Designing a minibinder for a response regulator from Hyphomicrobiales

Target sequence: MKRILVVEDEPLIAMEVESILEDGGHVVVGVARDADAAFAMAEREKPDAATMDIDLARKTSGLDAAERLYRRLGVRSVFVSSRIDARVIAAAADFEPLGFVSKPPWKTELLAALRKLE

Starting binder sequence: MSIEEQYKVKLEKVAREEVAELKREAREAGAEGPSEEAIEAFEEDFVRDALILFPRFWARKGGDWGLSPEAAREVEEFLRRIIRKYFAQPN

Structure prediction before any mutation:
Amino acid sequence: MKRILVVEDEPLIAMEVESILEDGGHVVVGVARDADAAFAMAEREKPDAATMDIDLARKTSGLDAAERLYRRLGVRSVFVSSRIDARVIAAAADFEPLGFVSKPPWKTELLAALRKLE
Amino acid sequence: MSIEEQYKVKLEKVAREEVAELKREAREAGAEGPSEEAIEAFEEDFVRDALILFPRFWARKGGDWGLSPEAAREVEEFLRRIIRKYFAQPN
Repeated sequence: MKRILVVEDEPLIAMEVESILEDGGHVVVGVARDADAAFAMAEREKPDAATMDIDLARKTSGLDAAERLYRRLGVRSVFVSSRIDARVIAAAADFEPLGFVSKPPWKTELLAALRKLE
Repeated sequence: MSIEEQYKVKLEKVAREEVAELKREAREAGAEGPSEEAIEAFEEDFVRDALILFPRFWARKGGDWGLSPEAAREVEEFLRRIIRKYFAQPN
């Protein structure tokens, strides 16, 4: 069981991610829709990890949010993206990513990425 | 609680929150509420997305009822009813 922050601004995708995490025996400590909310929630809730939608409404903010969580709070992210390419992977490489999964995510991919926290 | 009920509870919570947000955005823009066009667009998008995700939810729970045309119609009718209910409420 891990405590996970969900960072996603599309509400039905967030619902799906929450459902997958709960089915995997994890606890969702919050759902944040932007980088500032994500940081405030992570500072308060101290999650073990985050799921991070790279495609947030202000798209550069998803990578910025993950960087802040990692560098300021030591919180690593599983990145969720509709498109996973070499540029995205390279941009996140310095933040110790737990993994990259498709959007909407499949249960097996998302939970497998989180097993790196063990 | 049945798998269908579990999904409907989650959907209703999300729909209520999103309708409240759309109403808030309209007020911040100086309108009394969202336009009928905005309501229709939201409803169609929400229903479409929910029906795309419905089979995934049911597959995880081990059921196959959610893959039938009947289940899709029930979810759609439910969503259209609750979305319109929440738009019709004051505030």

All structures and binding effects described here are computed predictions, and none is an experimental measurement.

1. What does E18M do in the binder's first helix? It is predicted to leave binding about the same. The binder's Glu18 rests against the target's Pro11 and forms a salt bridge with target Arg33. Methionine keeps the proline contact but has no charge to pair with arginine, which suggests that this salt bridge is dispensable here. The starting design remains the template, the best design so far and the basis for the next candidate.

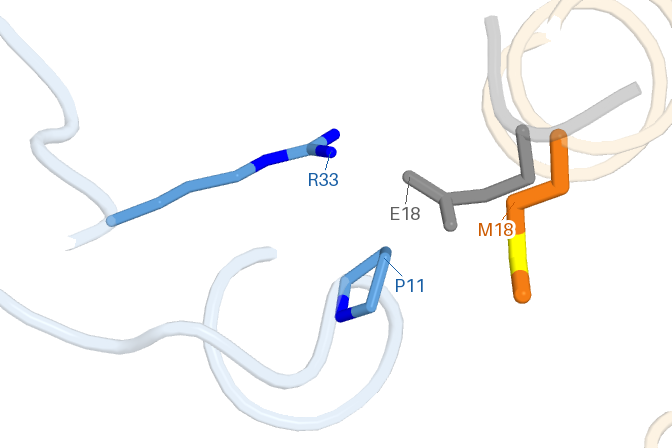
E18M beside target Pro11 and Arg33, with the old side chain in gray, the new one in orange and target residues in blue. These views use one predicted model apiece and draw its polar contacts as dashes; some don't hold up in repeat predictions, and the text doesn't count them.

2. How does F78H, in the binder's third helix, fare? This mutation is predicted to improve binding. Neither phenylalanine nor the more polar histidine makes steady contact with the target, and elsewhere binder Leu53 stops touching target Glu16. The contacts do not explain the gain. His78 is carried forward in the new template.

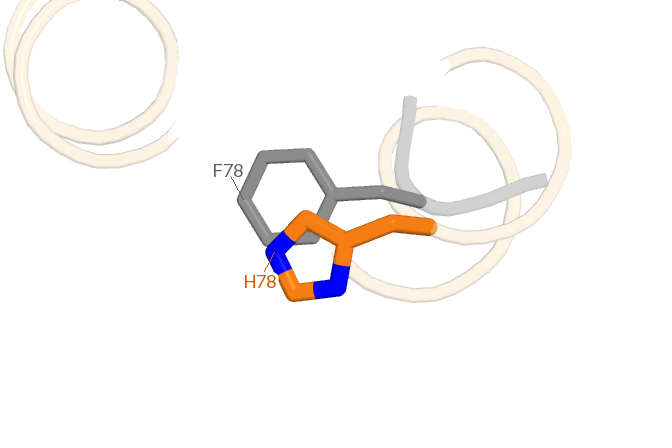
F78H, with no target residue close enough to be drawn.

3. What happens with R60K in the second helix? The candidate is predicted to bind far more weakly. In the template, binder Arg60 forms salt bridges with target Glu16 and Asp23, hydrogen-bonds to Ser19 and lies against Ile20 and Lys107. With lysine, no reliable bound arrangement emerges. Positive charge alone seems insufficient, perhaps because this network needs the reach and broad hydrogen-bonding head of arginine. Arg60 stays.

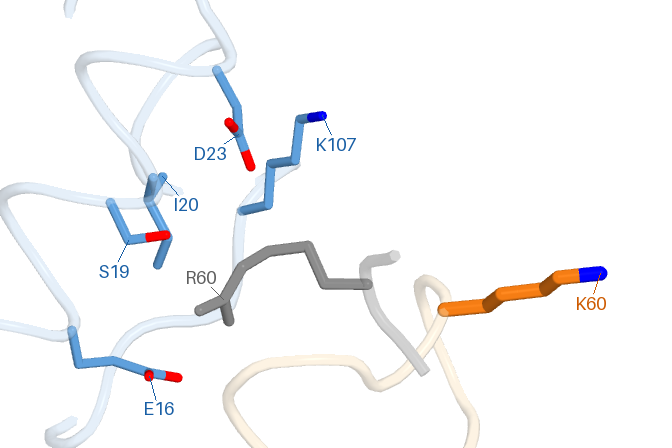
R60K laid onto the template's pose, with target Glu16, Ser19, Ile20, Asp23 and Lys107.

4. What comes of combining K10R in the first helix with L67G in the third? A large improvement in binding is predicted. Binder Lys10 lies against target Met15 and pairs with Glu22; arginine keeps these interactions and also reaches target Ser19. Position 67 has no steady target contact as either leucine or glycine. The longer arginine may cover the target helix better, but the gain cannot be assigned to either mutation alone. Both enter the template.

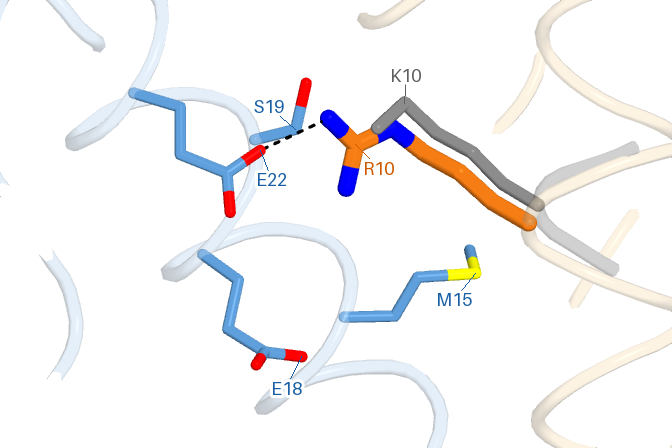
K10R with the target's Met15, Glu18, Ser19 and Glu22.

5. How does E18M behave alongside F57Y in the second helix? Together they are predicted to impair binding severely. Binder Met18 again keeps target Pro11 and gives up the salt bridge to Arg33, while the ring at position 57 only grazes target Ser19, before and after. Since E18M made little difference on an earlier template, suspicion falls on the tyrosine, though this pair cannot settle the matter. Neither mutation is kept.

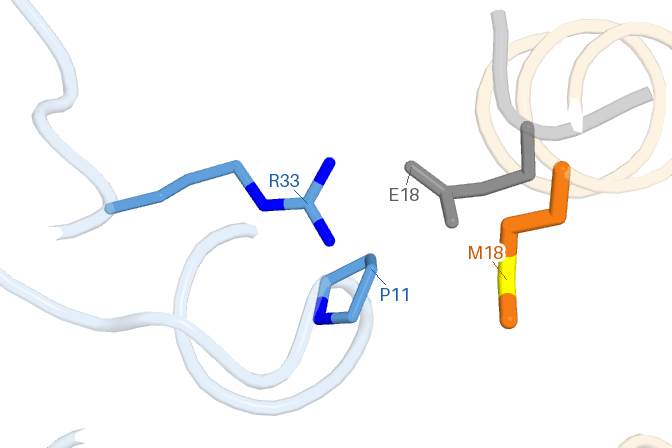
E18M with target Pro11 and Arg33.

6. What is the effect of E17F with A20S, both in the first helix? Predicted binding is much weaker. Binder Glu17 has no steady target contact, and the phenylalanine replacing it only brushes target Arg33. Position 20 makes no lasting contact in either form. Serine favors a helix less than alanine does, and the new ring finds little to cover, but the contacts leave the size of the loss unexplained. The template is unchanged.

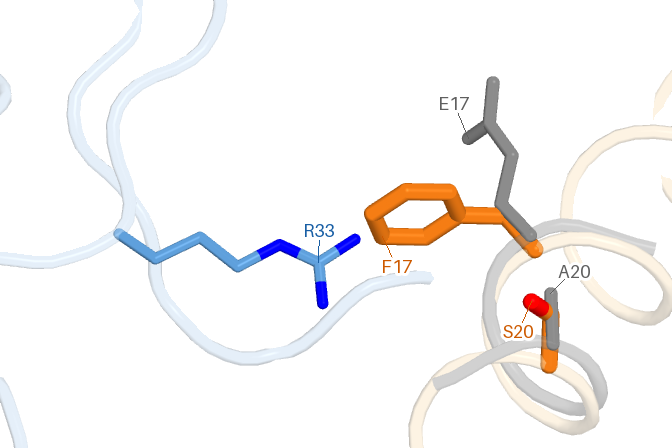
E17F and A20S, with target Arg33.

7. And if E17F is paired with E18M? This candidate is predicted to bind far more weakly. The model cannot place it on the target with confidence, so there are no new contacts to compare with those of binder Glu18 at target Pro11 and Arg33. Replacing neighboring glutamates with hydrophobic residues removes negative charge near that arginine, which may cost more than replacing Glu18 alone. Both glutamates stay.

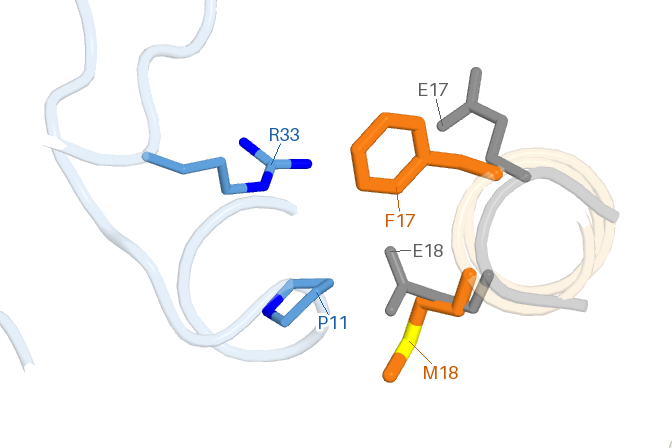
E17F and E18M, with target Pro11 and Arg33.

8. What does F57Y do by itself? It is predicted to impair binding greatly. The binder's tyrosine skims target Ser19 just as phenylalanine does, so the contacts offer no explanation. The added hydroxyl may be poorly accommodated at this site. The mutation is enough to produce a loss like that of candidate 5 without E18M, and the template keeps Phe57.

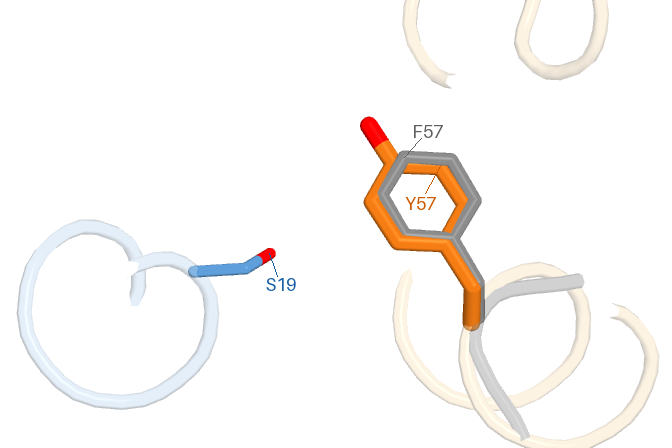
F57Y with target Ser19.

9. How does E17F fare alone? Binding is predicted to weaken, though less than in candidates 6 and 7. Binder Phe17 gains only a glancing contact with target Arg33, apparently a poor return for giving up a charged, water-friendly side chain. The comparison suggests that A20S and E18M each add to the loss when Phe17 is present. Glu17 is retained.

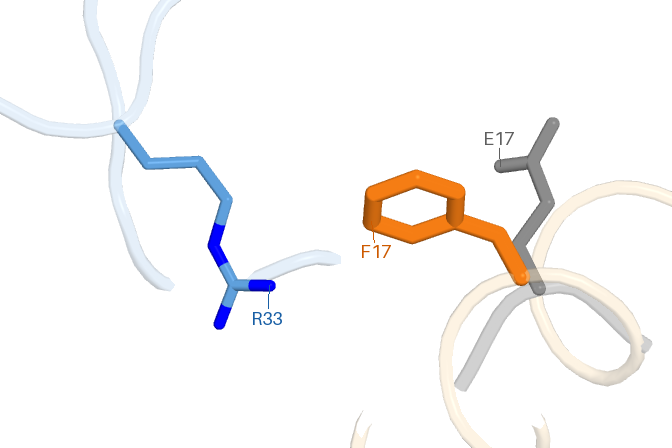
E17F with target Arg33.

10. What follows from P55R in the second helix? Predicted binding is essentially unchanged. Neither proline nor arginine at this binder position engages the target steadily, although binder Val14 loses its contact with target Leu12. An extra positive charge seems to offer little when it finds no partner. The template keeps Pro55.

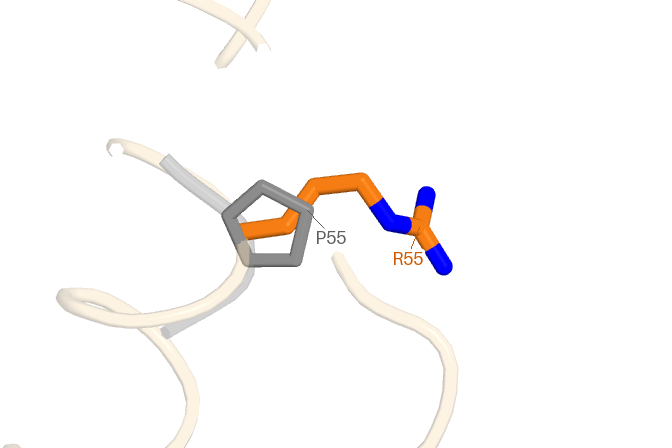
P55R, with no target residue near enough to be shown.

11. What happens when R60E and K61G are made together? The pair is predicted to impair binding drastically. In the template, binder Arg60 pairs with target Glu16 and Asp23, and binder Lys61 also pairs with Asp23. The candidate has no dependable docked structure. Glutamate would put negative charge against an acidic patch, while glycine removes a charged side chain and may loosen the helix. Their separate effects are unknown, and neither is adopted.

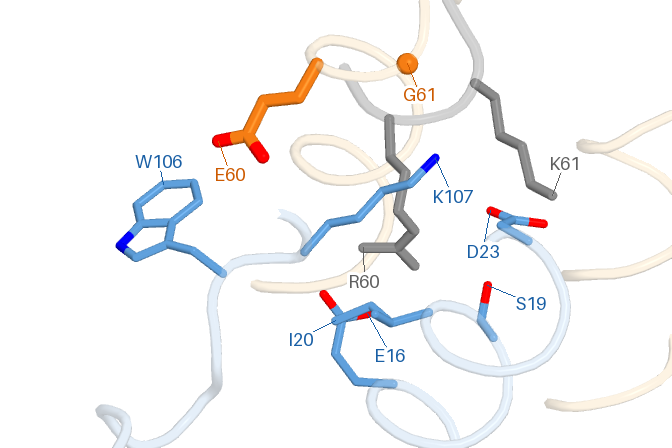
R60E and K61G laid onto the template's pose, with target Glu16, Ser19, Ile20, Asp23, Trp106 and Lys107.

12. What does V14A do in the first helix? The candidate is predicted to bind much more weakly. Binder Val14 sits against the hydrophobic patch of target Pro11, Leu12 and Met15, whereas alanine keeps only a faint contact with Leu12. Farther away, binder Arg60 loses its salt bridge to target Asp23. Valine's branched side chain probably fills space that helps seat the whole binder, and it stays.

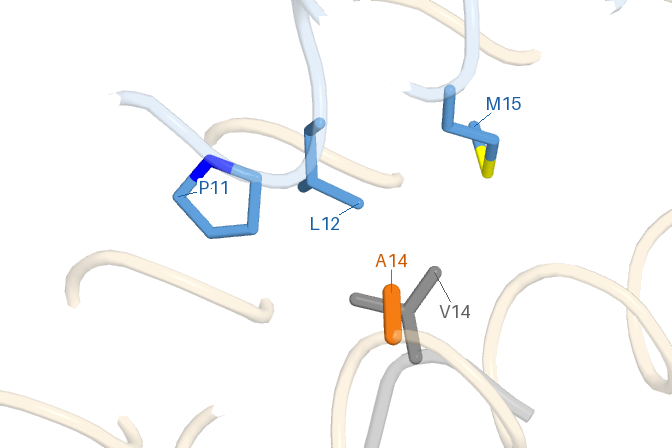
V14A with target Pro11, Leu12 and Met15.

13. What is the result of S68Y in the third helix? Tighter binding is predicted. Neither the small serine nor the aromatic tyrosine at this binder position holds a steady contact with the target. An effect on the binder's own shape is possible, but the contacts do not account for the gain. Tyr68 joins the template.

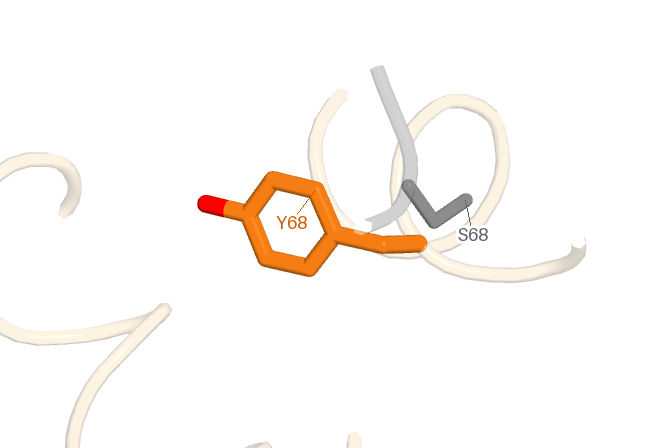
S68Y, with no target residue within drawing range.

14. How does R56I, in the second helix, affect the complex? It is predicted to impair binding sharply. Binder Arg56 forms a salt bridge with target Glu16, hydrogen-bonds to the backbone of Pro104 and Pro105, and lies against Pro104 and Trp106. Isoleucine retains only the packing against Pro104. Binder Leu53 also loses target Pro104, and binder Phe57 loses target Ser19. A short hydrocarbon side chain apparently cannot link the target's helix and loop as arginine does, so Arg56 remains.

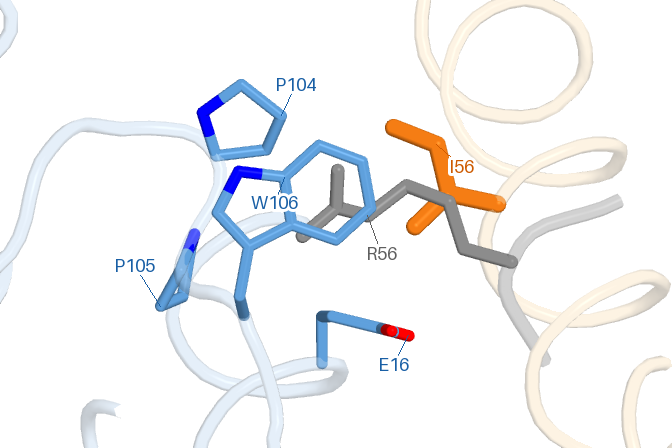
R56I with target Glu16, Pro104, Pro105 and Trp106.

15. What about R56N at the same position? Much weaker binding is predicted. The binder's asparagine can donate hydrogen bonds, yet it makes only marginal contact with target Glu16 and Pro104, and the salt bridge, backbone bonds and Trp106 contact are gone. Taken with the isoleucine result, this suggests that the site needs length and positive charge as well as polarity. The template stands.

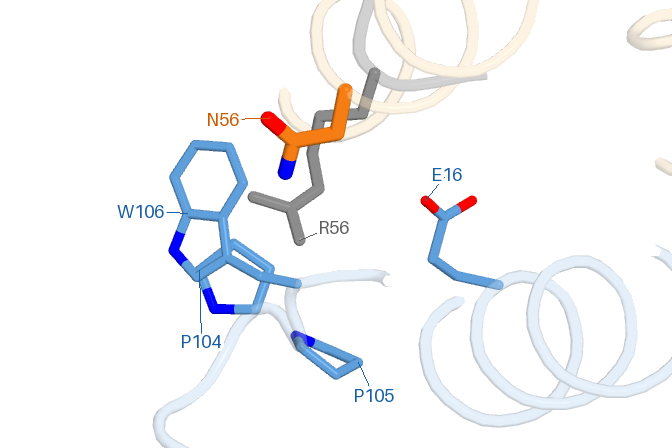
R56N with target Glu16, Pro104, Pro105 and Trp106.

16. What does V14S combined with R56N give? This candidate is predicted to bind far more weakly. In the current template, binder Val14 contacts target Pro11 and Met15, while Arg56 links target Glu16 to the loop around Pro104. After the mutations, the model finds no convincing binding position. Small, polar serine is probably a poor match for the hydrophobic patch, but R56N causes a large loss alone, so serine's share is unclear. Neither is carried forward.

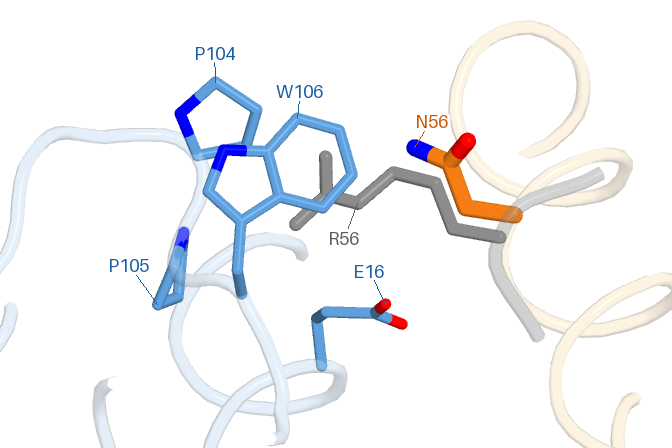
R56N from the combined candidate, with target Glu16, Pro104, Pro105 and Trp106.

17. How do L11A in the first helix and F57I in the second fare together? They are predicted to impair binding heavily. In the template, binder Leu11 rests on target Met15 and binder Phe57 on target Ser19; the candidate's placement is too uncertain to assign contacts. Both mutations reduce hydrophobic bulk and could leave gaps at the interface or within the binder. Neither can be blamed individually, and the template keeps both original residues.

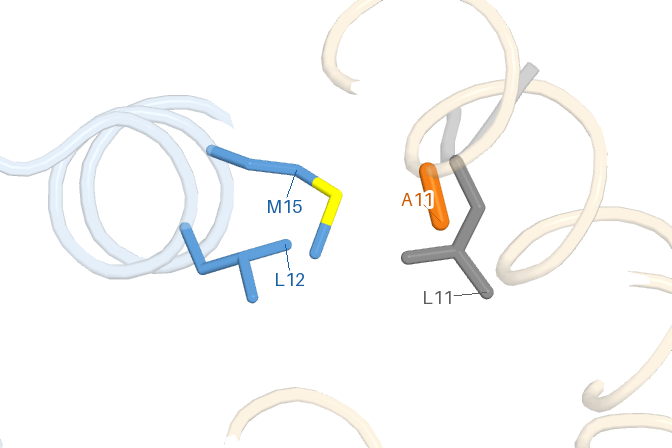
L11A with target Leu12 and Met15.

The best design overall is candidate 13, which carries K10R, L67G, S68Y and F78H. It is predicted to bind far more tightly than the starting design, and its interface is modelled with confidence.

Final binder sequence: MSIEEQYKVRLEKVAREEVAELKREAREAGAEGPSEEAIEAFEEDFVRDALILFPRFWARKGGDWGGYPEAAREVEEHLRRIIRKYFAQPN

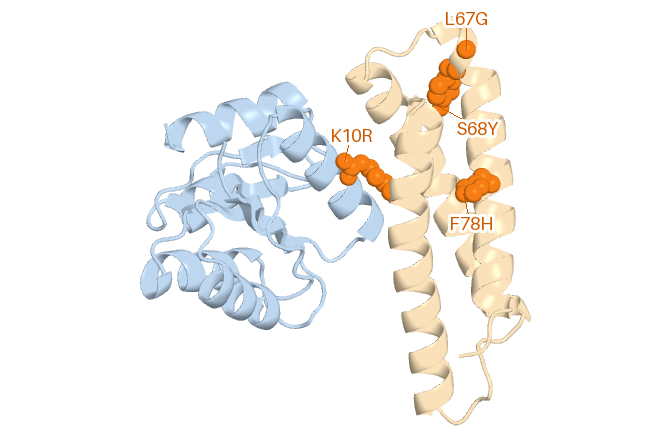
The whole final complex, with the target in pale blue, the binder in pale orange and the side chains that differ from the start as orange spheres.

Against this target, the predictions favor hydrophobic coverage next to long, positively charged side chains. The target's Pro11, Leu12 and Met15 are covered by binder Tyr7, Leu11, Val14, Phe46 and Leu53, and position 14 does best with valine's nonpolar bulk among the residues tried. Binder Arg56 connects target Glu16 to the Pro104 to Trp106 loop, while binder Arg60 spans target Glu16, Ser19 and Asp23, with binder Lys61 also meeting Asp23. Binder Arg10 pairs with target Glu22 and lies over Met15 and Ser19, although its benefit is seen only together with Gly67. At binder position 57, beside target Ser19, phenylalanine is preferred to tyrosine.

The predictions argue against shrinking Val14, replacing Arg56 with shorter neutral residues, substituting even lysine for Arg60, or putting phenylalanine at binder position 17. The salt bridge from binder Glu18 to target Arg33 appears less important, at least in the starting design. They also favor His78 and Tyr68 in the binder's third helix, for reasons that direct contact with the target does not reveal.